# Editing a minibinder against a Pyramidobacter ASCH domain

The starting design is an 87-residue helical minibinder that rests its third and fourth helices and nearby loops against an ASCH domain-containing protein from Pyramidobacter. Every structure and outcome here comes from a prediction model, not from a binding experiment.

Target: MKALSVRQPYAWFIESGEKEVEYRTWKTDYRGDLLICASTNREPGIVEEFGVEGMKQCPAGVAVCVATLADIQPTEGIWGWILKNPRPVEYFPVKGKLHLFEVDDGLIRFSERRCKTPTELEQEPEFD

Starting binder: QKKKKIKKLLKELLELLKSNPGVFGKLAKKVENIIKIIDKGDVTEEILKLLKKVKEIAKNEDNKEIDEVVEELLEAIKEYIKERDDQ

Structure prediction before any mutation:
Amino acid sequence: MKALSVRQPYAWFIESGEKEVEYRTWKTDYRGDLLICASTNREPGIVEEFGVEGMKQCPAGVAVCVATLADIQPTEGIWGWILKNPRPVEYFPVKGKLHLFEVDDGLIRFSERRCKTPTELEQEPEFD
Amino acid sequence: QKKKKIKKLLKELLELLKSNPGVFGKLAKKVENIIKIIDKGDVTEEILKLLKKVKEIAKNEDNKEIDEVVEELLEAIKEYIKERDDQ
């Protein structure tokens, strides 16, 4: 299966269904299922924005879900990858590569896991 | 790091948009909201949609200062995406 490396928390956002567009500076003619692999480096600030429970949703260095790459649309020299139907997979280690790379389909097992969503875990602002 | 540069450029854009509120007032309010939430998640789509509208209006108004900040923002967003995805 073709795979894409995505930094956390954005791989979690894709898995949850809340992130439907992944932005890249490059495009592909490929359309179809795409294995989303969380890269080894996370964005800073996950605990500050989503708490410890949010960090639990953000494993690194593993495959996390399959999503369908339905289309790629240009916006101001940046490419919006339209992702649909995210389906969680059982975590397994993946060494990510630049751009698209191949992962053996035999390693992919769909999971019954239900991730908590970014909206569920966002800290509510205090209002005066 | 790259979010800080984007946030700084959004604040510069906001001040330019506020200088002509009759033309840019609604867009200035959208920029304020993006600045408030940029640290909480990925706002790339919101920024790109905003910049497309600002760029169209600034071209019609022949506003070079806004055009320059928009181009700087687009470059900063491209650098952010590259660094995030290539590392």
């Amino acid at each position: 299966m073709k795979a894409l490396s995505v930094r956390q928390p954005y791989a979690w956002f894709i898995e949850s269904g809340e992130k439907e567009v992944e932005y890249r500076t490059w495009k592909t003619d490929y359309r179809g299922d795409l294995l989303i692999c969380a890269s080894t480096n996370r964005e800073p600030g996950i605990v500050e924005e989503f708490g410890v429970e949010g960090m639990k949703q953000c494993p690194a260095g593993v495959a996390v879900c399959v999503a369908t790459l339905a289309d790629i649309q240009p916006t101001e020299g940046i490419w919006g990858w339209i992702l649909k139907n995210p389906r969680p997979v059982e975590y397994f280690p993946v060494k990510g590569k630049l751009h698209l790379f191949e992962v053996d389909d035999g390693l992919i097992r769909f999971s019954e896991r239900r991730c908590k969503t970014p909206t569920e875990l966002e800290q509510e602002p205090e209002f005066d | 790091q790259k979010k800080k540069k984007i946030k700084k450029l959004l604040k510069e854009l906001l001040e330019l948009l506020k200088s002509n509120p009759g033309v840019f007032g609604k867009l200035a309010k959208k920029v304020e909201n993006i600045i408030k939430i940029i640290d909480k998640g990925d706002v790339t789509e919101e920024i790109l949609k905003l910049l497309k509208k600002v760029k169209e209006i600034a071209k019609n108004e022949d506003n070079k200062e806004i055009d320059e900040v928009v181009e700087e923002l687009l470059e900063a967003i491209k650098e952010y995406i590259k660094e995030r995805d290539d590392q």

The binder's Thr44, Glu45, Leu48 and Ile81 gather around target Tyr23. Binder Asp42 forms a salt bridge with target Lys19, and binder Lys55 forms another with target Glu76. All edits are to the binder, and each variant is built on and compared with the running best, initially this design.

## Lysine 55 to glutamate, aspartate 86 to asparagine

What follows from reversing a charge in helix 3 and removing one in the tail?

Prediction: The variant ranks worse and is dropped. The model cannot place it reliably, so its contacts are unknown. Previously, Lys55 pairs with target Glu76 and Asp86 touches target Leu98. Repulsion between glutamates is plausible, but neither edit is tested alone.

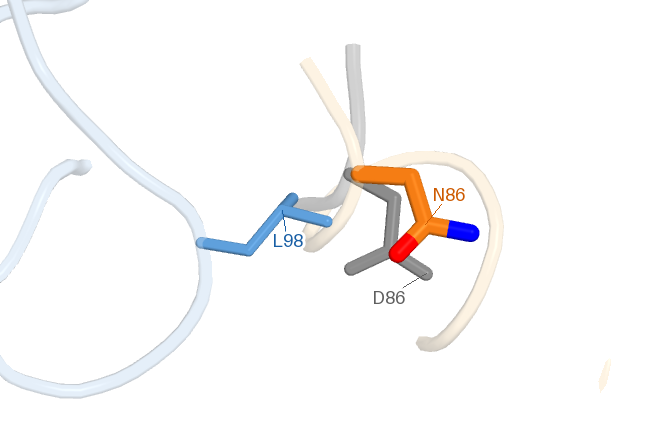
Aspartate 86 to asparagine near target Leu98, with the old side chain gray, the new one orange and the target blue. Throughout, dashed lines are the polar contacts of just the one model drawn; only those that persist from model to model count as bonds in the text.

## Tyrosine 80 to tryptophan

How does a larger ring fare in helix 4?

Prediction: Binding is expected to be stronger, and this becomes the running best. Tyr80 hydrogen-bonds to target Tyr10, whereas tryptophan only grazes Tyr10 and Glu43. Nearby, binder Glu83 takes over Arg84's backbone hydrogen bond to target Arg7, and binder Asp85 gains a bond to target Trp26. The benefit may lie in this rearrangement.

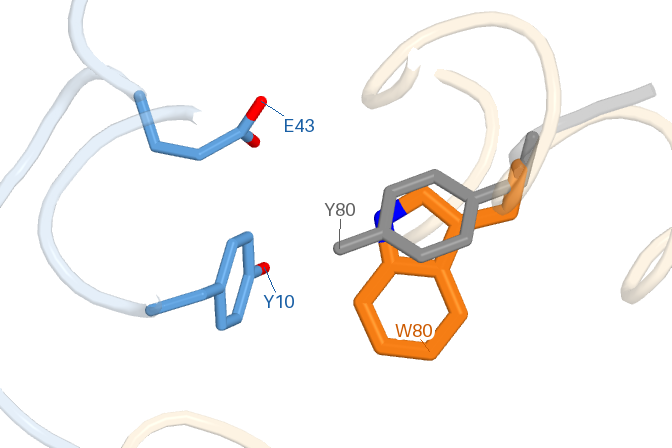
Tyrosine 80 to tryptophan, with target Tyr10 and Glu43.

## Lysine 52 to isoleucine, aspartate 86 to methionine

What do hydrophobic side chains do in helix 3 and the tail?

Prediction: The ranking holds about level, so neither edit is kept. Ile52 packs against target Glu76, which lysine only brushes. Met86 gives up aspartate's salt bridge to target Arg7 and bonds to Ser5, Ser39 and Asn41, making a backbone bond to Arg7 instead. Gains and losses may cancel.

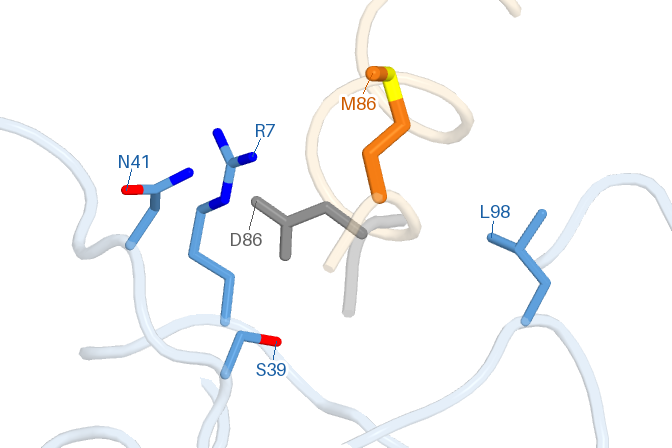
Aspartate 86 to methionine, with target Arg7, Ser39, Asn41 and Leu98.

## Glutamate 45 to threonine, isoleucine 81 to valine

What happens when helices 3 and 4 each take a smaller side chain?

Prediction: The pair is superior by the score, and both edits carry forward. Thr45 keeps glutamate's packing against target Tyr23 and adds a hydrogen bond to it. Val81 still touches target Tyr23 and Arg24 but no longer reaches Ile78. A short hydroxyl side chain may suit the tyrosine, though the credit cannot be divided.

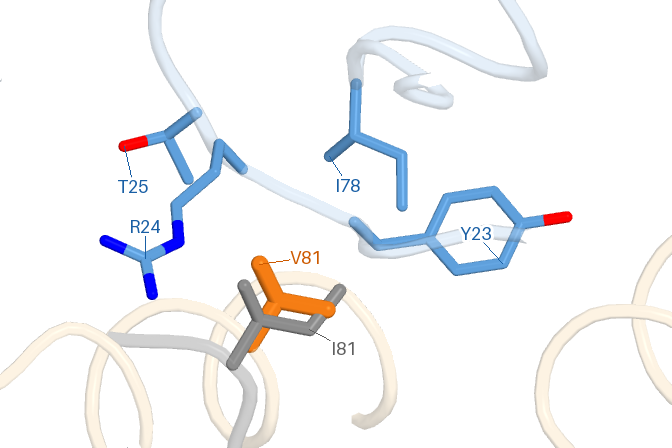
Isoleucine 81 to valine, with target Tyr23, Arg24, Thr25 and Ile78.

## Aspartate 42 to glutamine, arginine 84 to tyrosine

What comes of removing charges from the loop before helix 3 and from helix 4?

Prediction: Predicted binding is far weaker, and the running best stands. Gln42 retains target Tyr10 but loses aspartate's contact with Phe13 and salt bridge to Lys19. Tyr84 escapes arginine's proximity to the like-charged Lys19 and hydrogen-bonds to target Arg7 and Glu22. Since Tyr84 gains contacts, the loss of Asp42 is the likelier cause.

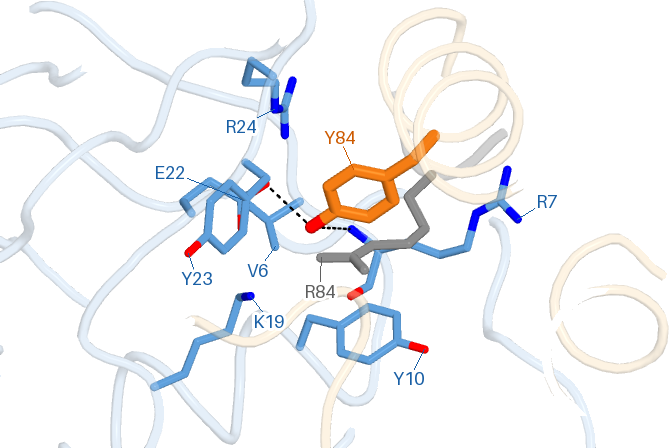
Arginine 84 to tyrosine, with target Arg7, Tyr10, Lys19 and Glu22.

## Aspartate 39 to glutamate, leucine 48 to lysine

How does a longer acid before helix 3 combine with a new charge within it?

Prediction: This ranks far worse and is discarded. No dependable bound arrangement emerges. In the running best, Asp39 lies by target Glu49, while Leu48 packs against target Tyr23, Thr75 and Glu76. Burying lysine there could be costly, but Glu39 could also add repulsion.

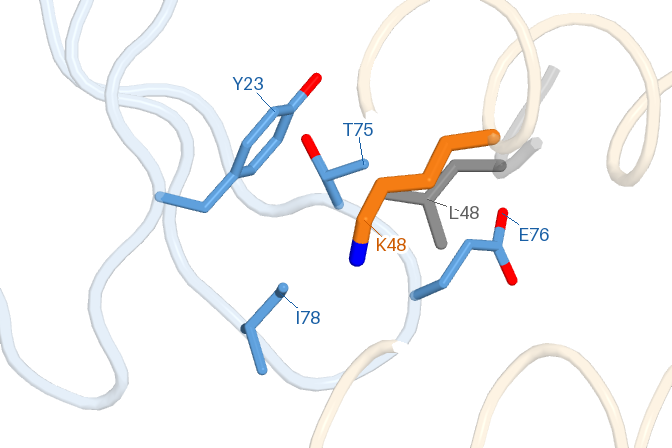
Leucine 48 to lysine, with target Tyr23, Thr75, Glu76 and Ile78.

## Aspartate 39 to isoleucine, aspartate 42 to proline

What if both acids in the loop before helix 3 become nonpolar?

Prediction: The edits are expected to hurt greatly and are left behind. Ile39 trades target Glu49 for Pro125 and Phe127. Pro42 touches target Phe13 and Lys19 but loses Tyr10 and the salt bridge, and binder Lys55 loses its bridge to target Glu76. Both replacements of Asp42 accompany large drops, suggesting its charge matters, although neither is isolated.

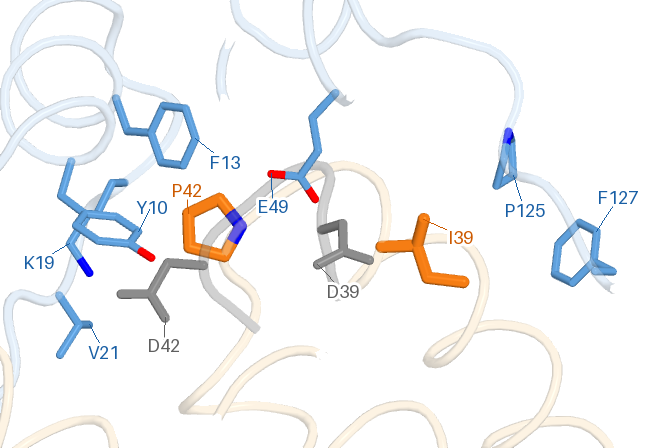
Aspartate 42 to proline and aspartate 39 to isoleucine, with target Tyr10, Phe13, Lys19, Glu49, Pro125 and Phe127.

## Lysine 40 to glutamate, leucine 74 to valine

How does a charge reversal in that loop fare alongside a shorter residue in helix 4?

Prediction: The variant is inferior by the score and is set aside. Glu40 loses lysine's salt bridge to target Glu49 and bond to the Gln123 backbone, and puts a negative charge beside Glu122. Val74 touches target Glu76 just as leucine does, so repulsion at position 40 is the more natural explanation.

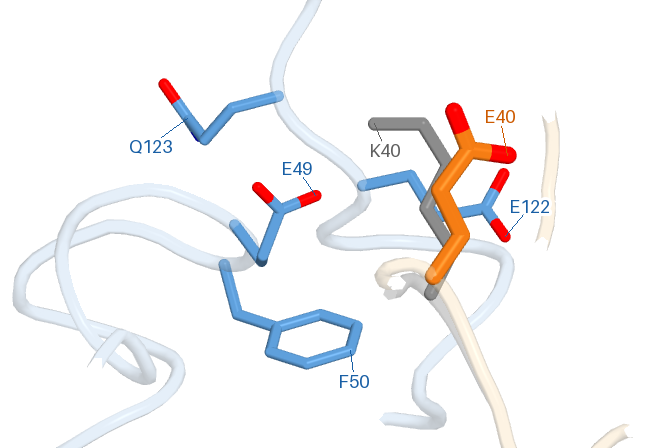
Lysine 40 to glutamate, with target Glu49, Phe50, Glu122 and Gln123.

## Lysine 53 to glycine, aspartate 85 to glutamate

What results from removing a helix 3 side chain and lengthening an acid in the tail?

Prediction: Predicted binding is much stronger, giving a new running best. Position 53 makes no lasting target contact either way. Glu85 exchanges aspartate's salt bridge to target Arg24 and bond to Trp26 for hydrogen bonds to Thr25's side chain and backbone. Binder Gln87 also gains target Ser5 and Lys97. Extra reach may seat the tail better, though glycine could act indirectly.

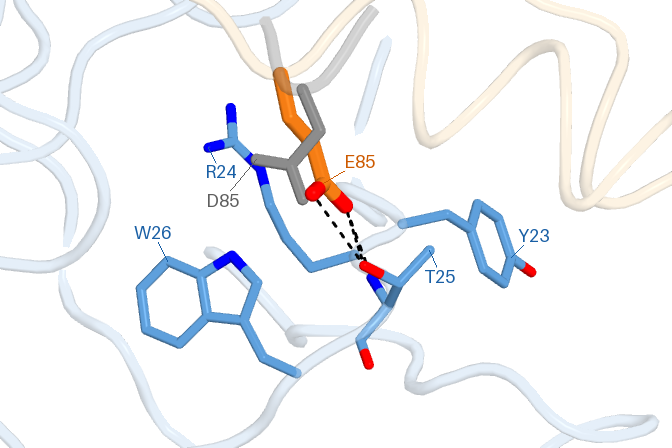
Aspartate 85 to glutamate, with target Tyr23, Arg24, Thr25 and Trp26.

## Glutamate 46 to histidine, lysine 78 to arginine

What do a ring in helix 3 and a different base in helix 4 change?

Prediction: The score is much the same, and neither edit stays. His46 reaches target Phe127, where glutamate has no stable partner. Arg78 preserves packing on target Ile78 and adds a bond to the Glu76 backbone. Meanwhile, binder Lys40 loses target Glu49 and Glu122.

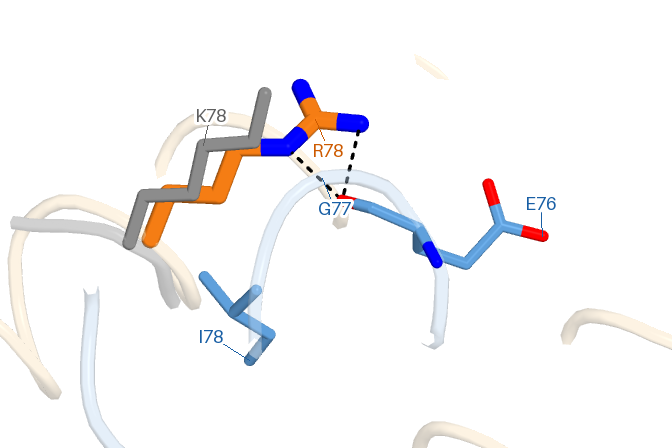
Lysine 78 to arginine, with target Glu76, Gly77 and Ile78.

## Aspartate 39 to asparagine, threonine 44 to isoleucine

How does a neutral loop residue fare with a more hydrophobic one in helix 3?

Prediction: No clear difference is expected, so the running best remains. Asn39 touches target Glu49 without aspartate's like charge, and Ile44 packs on target Tyr23 as threonine does. Any relief may be offset by lost salt bridges, from binder Lys40 to target Glu49 and from binder Asp86 to target Arg7.

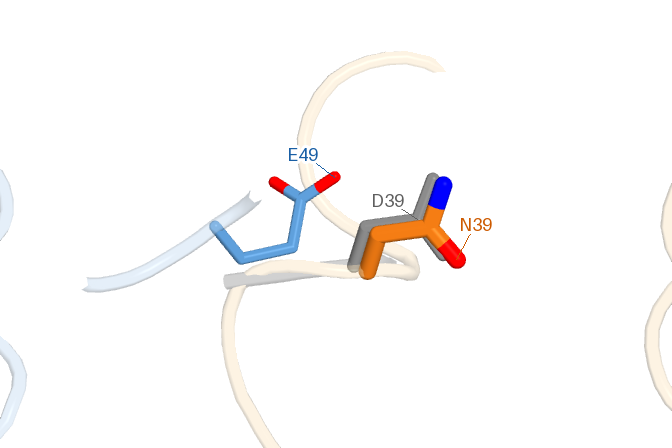
Aspartate 39 to asparagine, with target Glu49.

## Glutamine 87 to asparagine

Does the length of the last side chain matter?

Prediction: The two rank about equally, and glutamine stays. Asn87 keeps target Gly96 and Lys97, adds Leu98 and loses the backbone bond to Ser5. That bond appears dispensable.

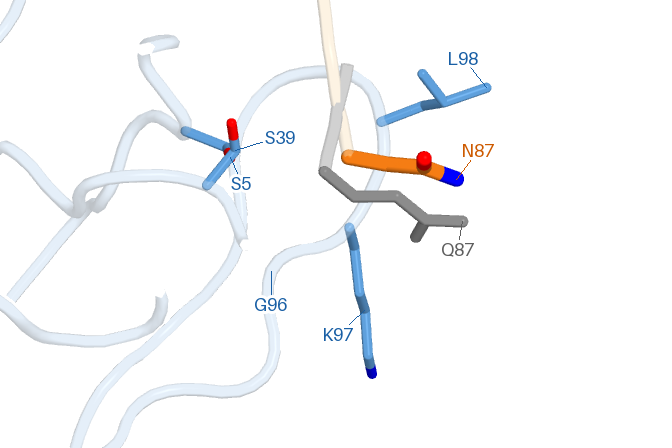
Glutamine 87 to asparagine, with target Ser5, Gly96, Lys97 and Leu98.

## Asparagine 33 to lysine, lysine 52 to glutamine

What happens when helix 2 gains a lysine and helix 3 loses one?

Prediction: Predicted binding is essentially unchanged, and the edits are not adopted. Position 33 has no persistent target contact before or after. Gln52 turns lysine's glancing contact with target Glu76 into packing and a hydrogen bond. As with isoleucine, closer contact here brings no evident gain.

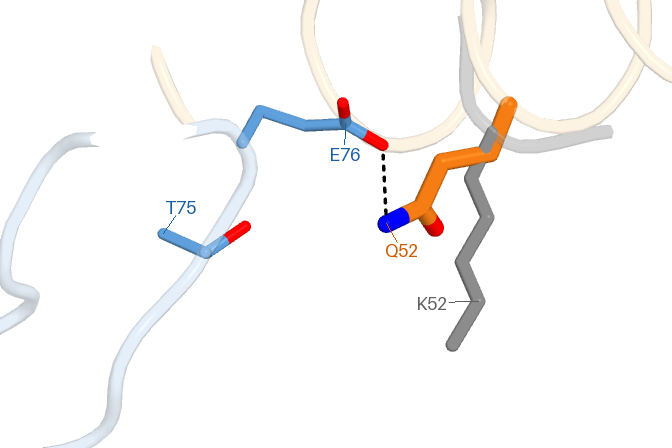
Lysine 52 to glutamine, with target Thr75 and Glu76.

## Glutamate 83 to alanine, glutamine 87 to threonine

What follows from trimming side chains in helix 4 and the tail?

Prediction: The variant roughly ties with the running best, which is retained. Ala83 removes a like charge near target Glu43 and keeps the bond to Arg7, which needs only the binder's backbone. Thr87, like asparagine, swaps target Ser5 for Leu98.

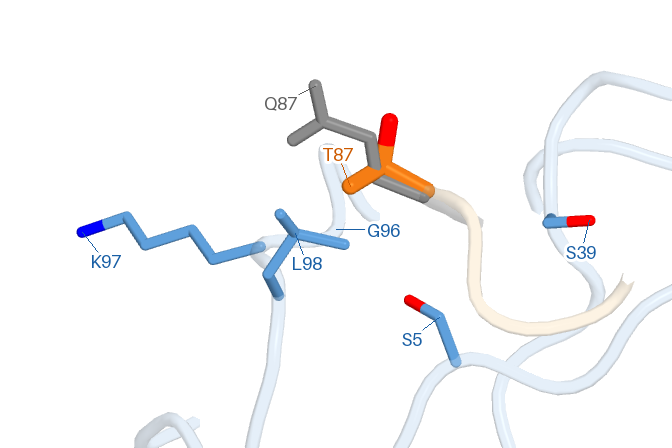
Glutamine 87 to threonine, with target Ser5, Gly96, Lys97 and Leu98.

## Valine 81 to methionine

How does a longer, flexible side chain fare here in helix 4?

Prediction: It is expected neither to help nor to hurt, so valine stays. Met81 keeps target Tyr23 but loses Arg24, while binder Arg84 gains a salt bridge to target Glu22. The position seems to accept different hydrophobic shapes.

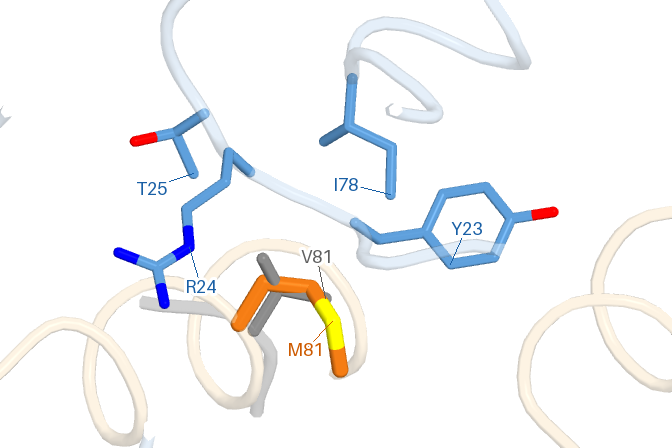
Valine 81 to methionine, with target Tyr23, Arg24, Thr25 and Ile78.

## Lysine 3 to valine, glutamate 85 to aspartate

What comes of removing a helix 1 charge and shortening the acid at 85?

Prediction: The pair ranks far worse and is rejected. Val3 loses lysine's salt bridge to target Glu43. Asp85 keeps the bonds to target Thr25 and regains the Arg24 bridge, but binder Lys40 and Asp86 lose their bridges. Glutamate again accompanies the better result, yet position 85's own contacts do not explain the drop, and Val3 may contribute.

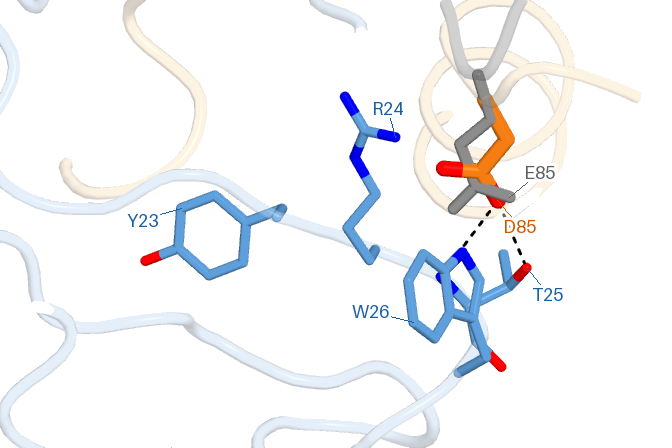
Glutamate 85 to aspartate, with target Tyr23, Arg24, Thr25 and Trp26.

## Lysine 78 to arginine

What does this helix 4 edit do alone?

Prediction: The ranking barely moves, and lysine is kept. Arginine again packs on target Ile78 and adds the bond to the Glu76 backbone. That bond may merely replace one to water.

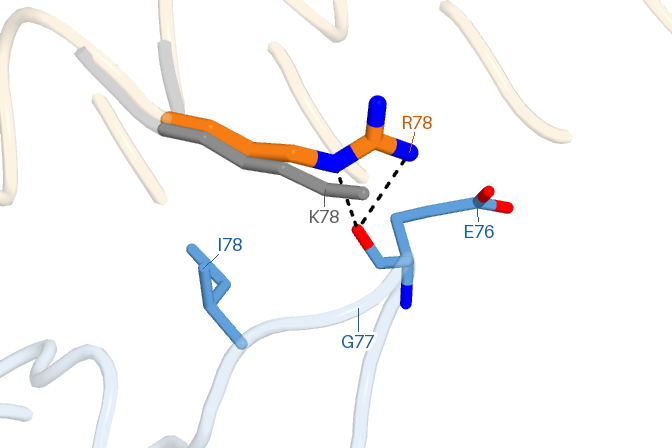
Lysine 78 to arginine, with target Glu76, Gly77 and Ile78.

## Tryptophan 80 to tyrosine

How does the original helix 4 ring fare in the present design?

Prediction: The rings score about alike, and tryptophan stays. Trp80 now hydrogen-bonds to target Glu43, while tyrosine bonds to both Glu43 and Tyr10. Tryptophan's earlier advantage thus seems to depend on the surrounding sequence.

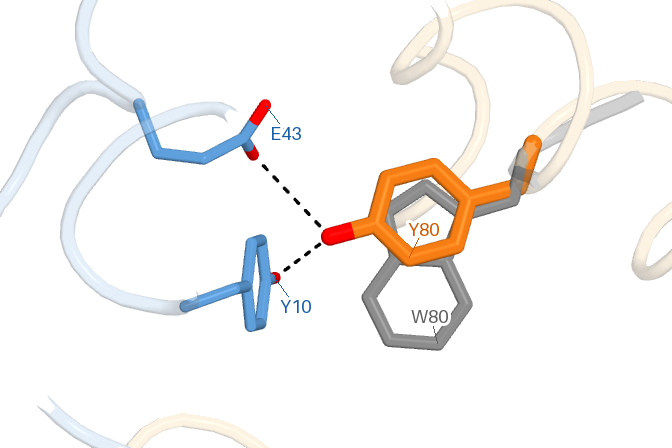
Tryptophan 80 to tyrosine, with target Tyr10 and Glu43.

## What this target wants from a binder

The overall best carries tyrosine 80 to tryptophan, glutamate 45 to threonine, isoleucine 81 to valine, lysine 53 to glycine and aspartate 85 to glutamate. It ranks far better than the start, with a confidently modelled interface.

Final binder: QKKKKIKKLLKELLELLKSNPGVFGKLAKKVENIIKIIDKGDVTTEILKLLKGVKEIAKNEDNKEIDEVVEELLEAIKEWVKEREDQ

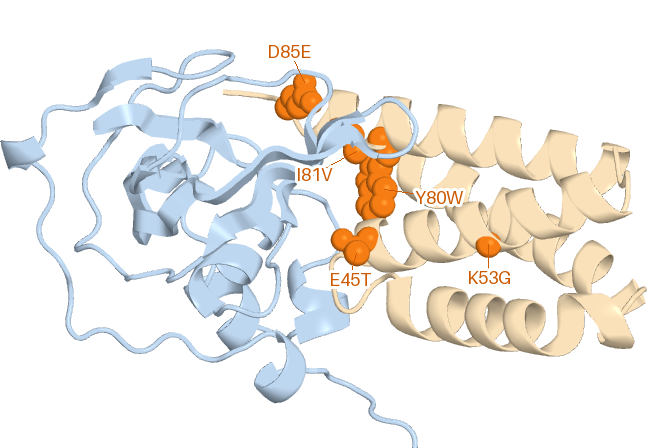
The final complex, with the target pale blue, the binder pale orange and side chains that differ from the start as orange spheres.

Around target Tyr23, the predictions favor a small hydrogen-bonding residue at binder position 45, leucine at 48 and a hydrophobic residue at 81. They favor matched charges around this patch: binder Asp42 against target Lys19, and binder Lys3, Lys40 and Lys55 against target Glu43, Glu49 and Glu76. At binder position 85 they favor glutamate, facing target Arg24 and Thr25, and at 80 either tryptophan or tyrosine serves in the final design. Most of these preferences are inferred from paired edits.

Binder positions 52, 78, 83 and 87 tolerate the substitutions tried, and extra contacts there bring no predicted gain. The predictions argue against acids at 40 or 55, lysine at 48, and giving up the aspartate at 42.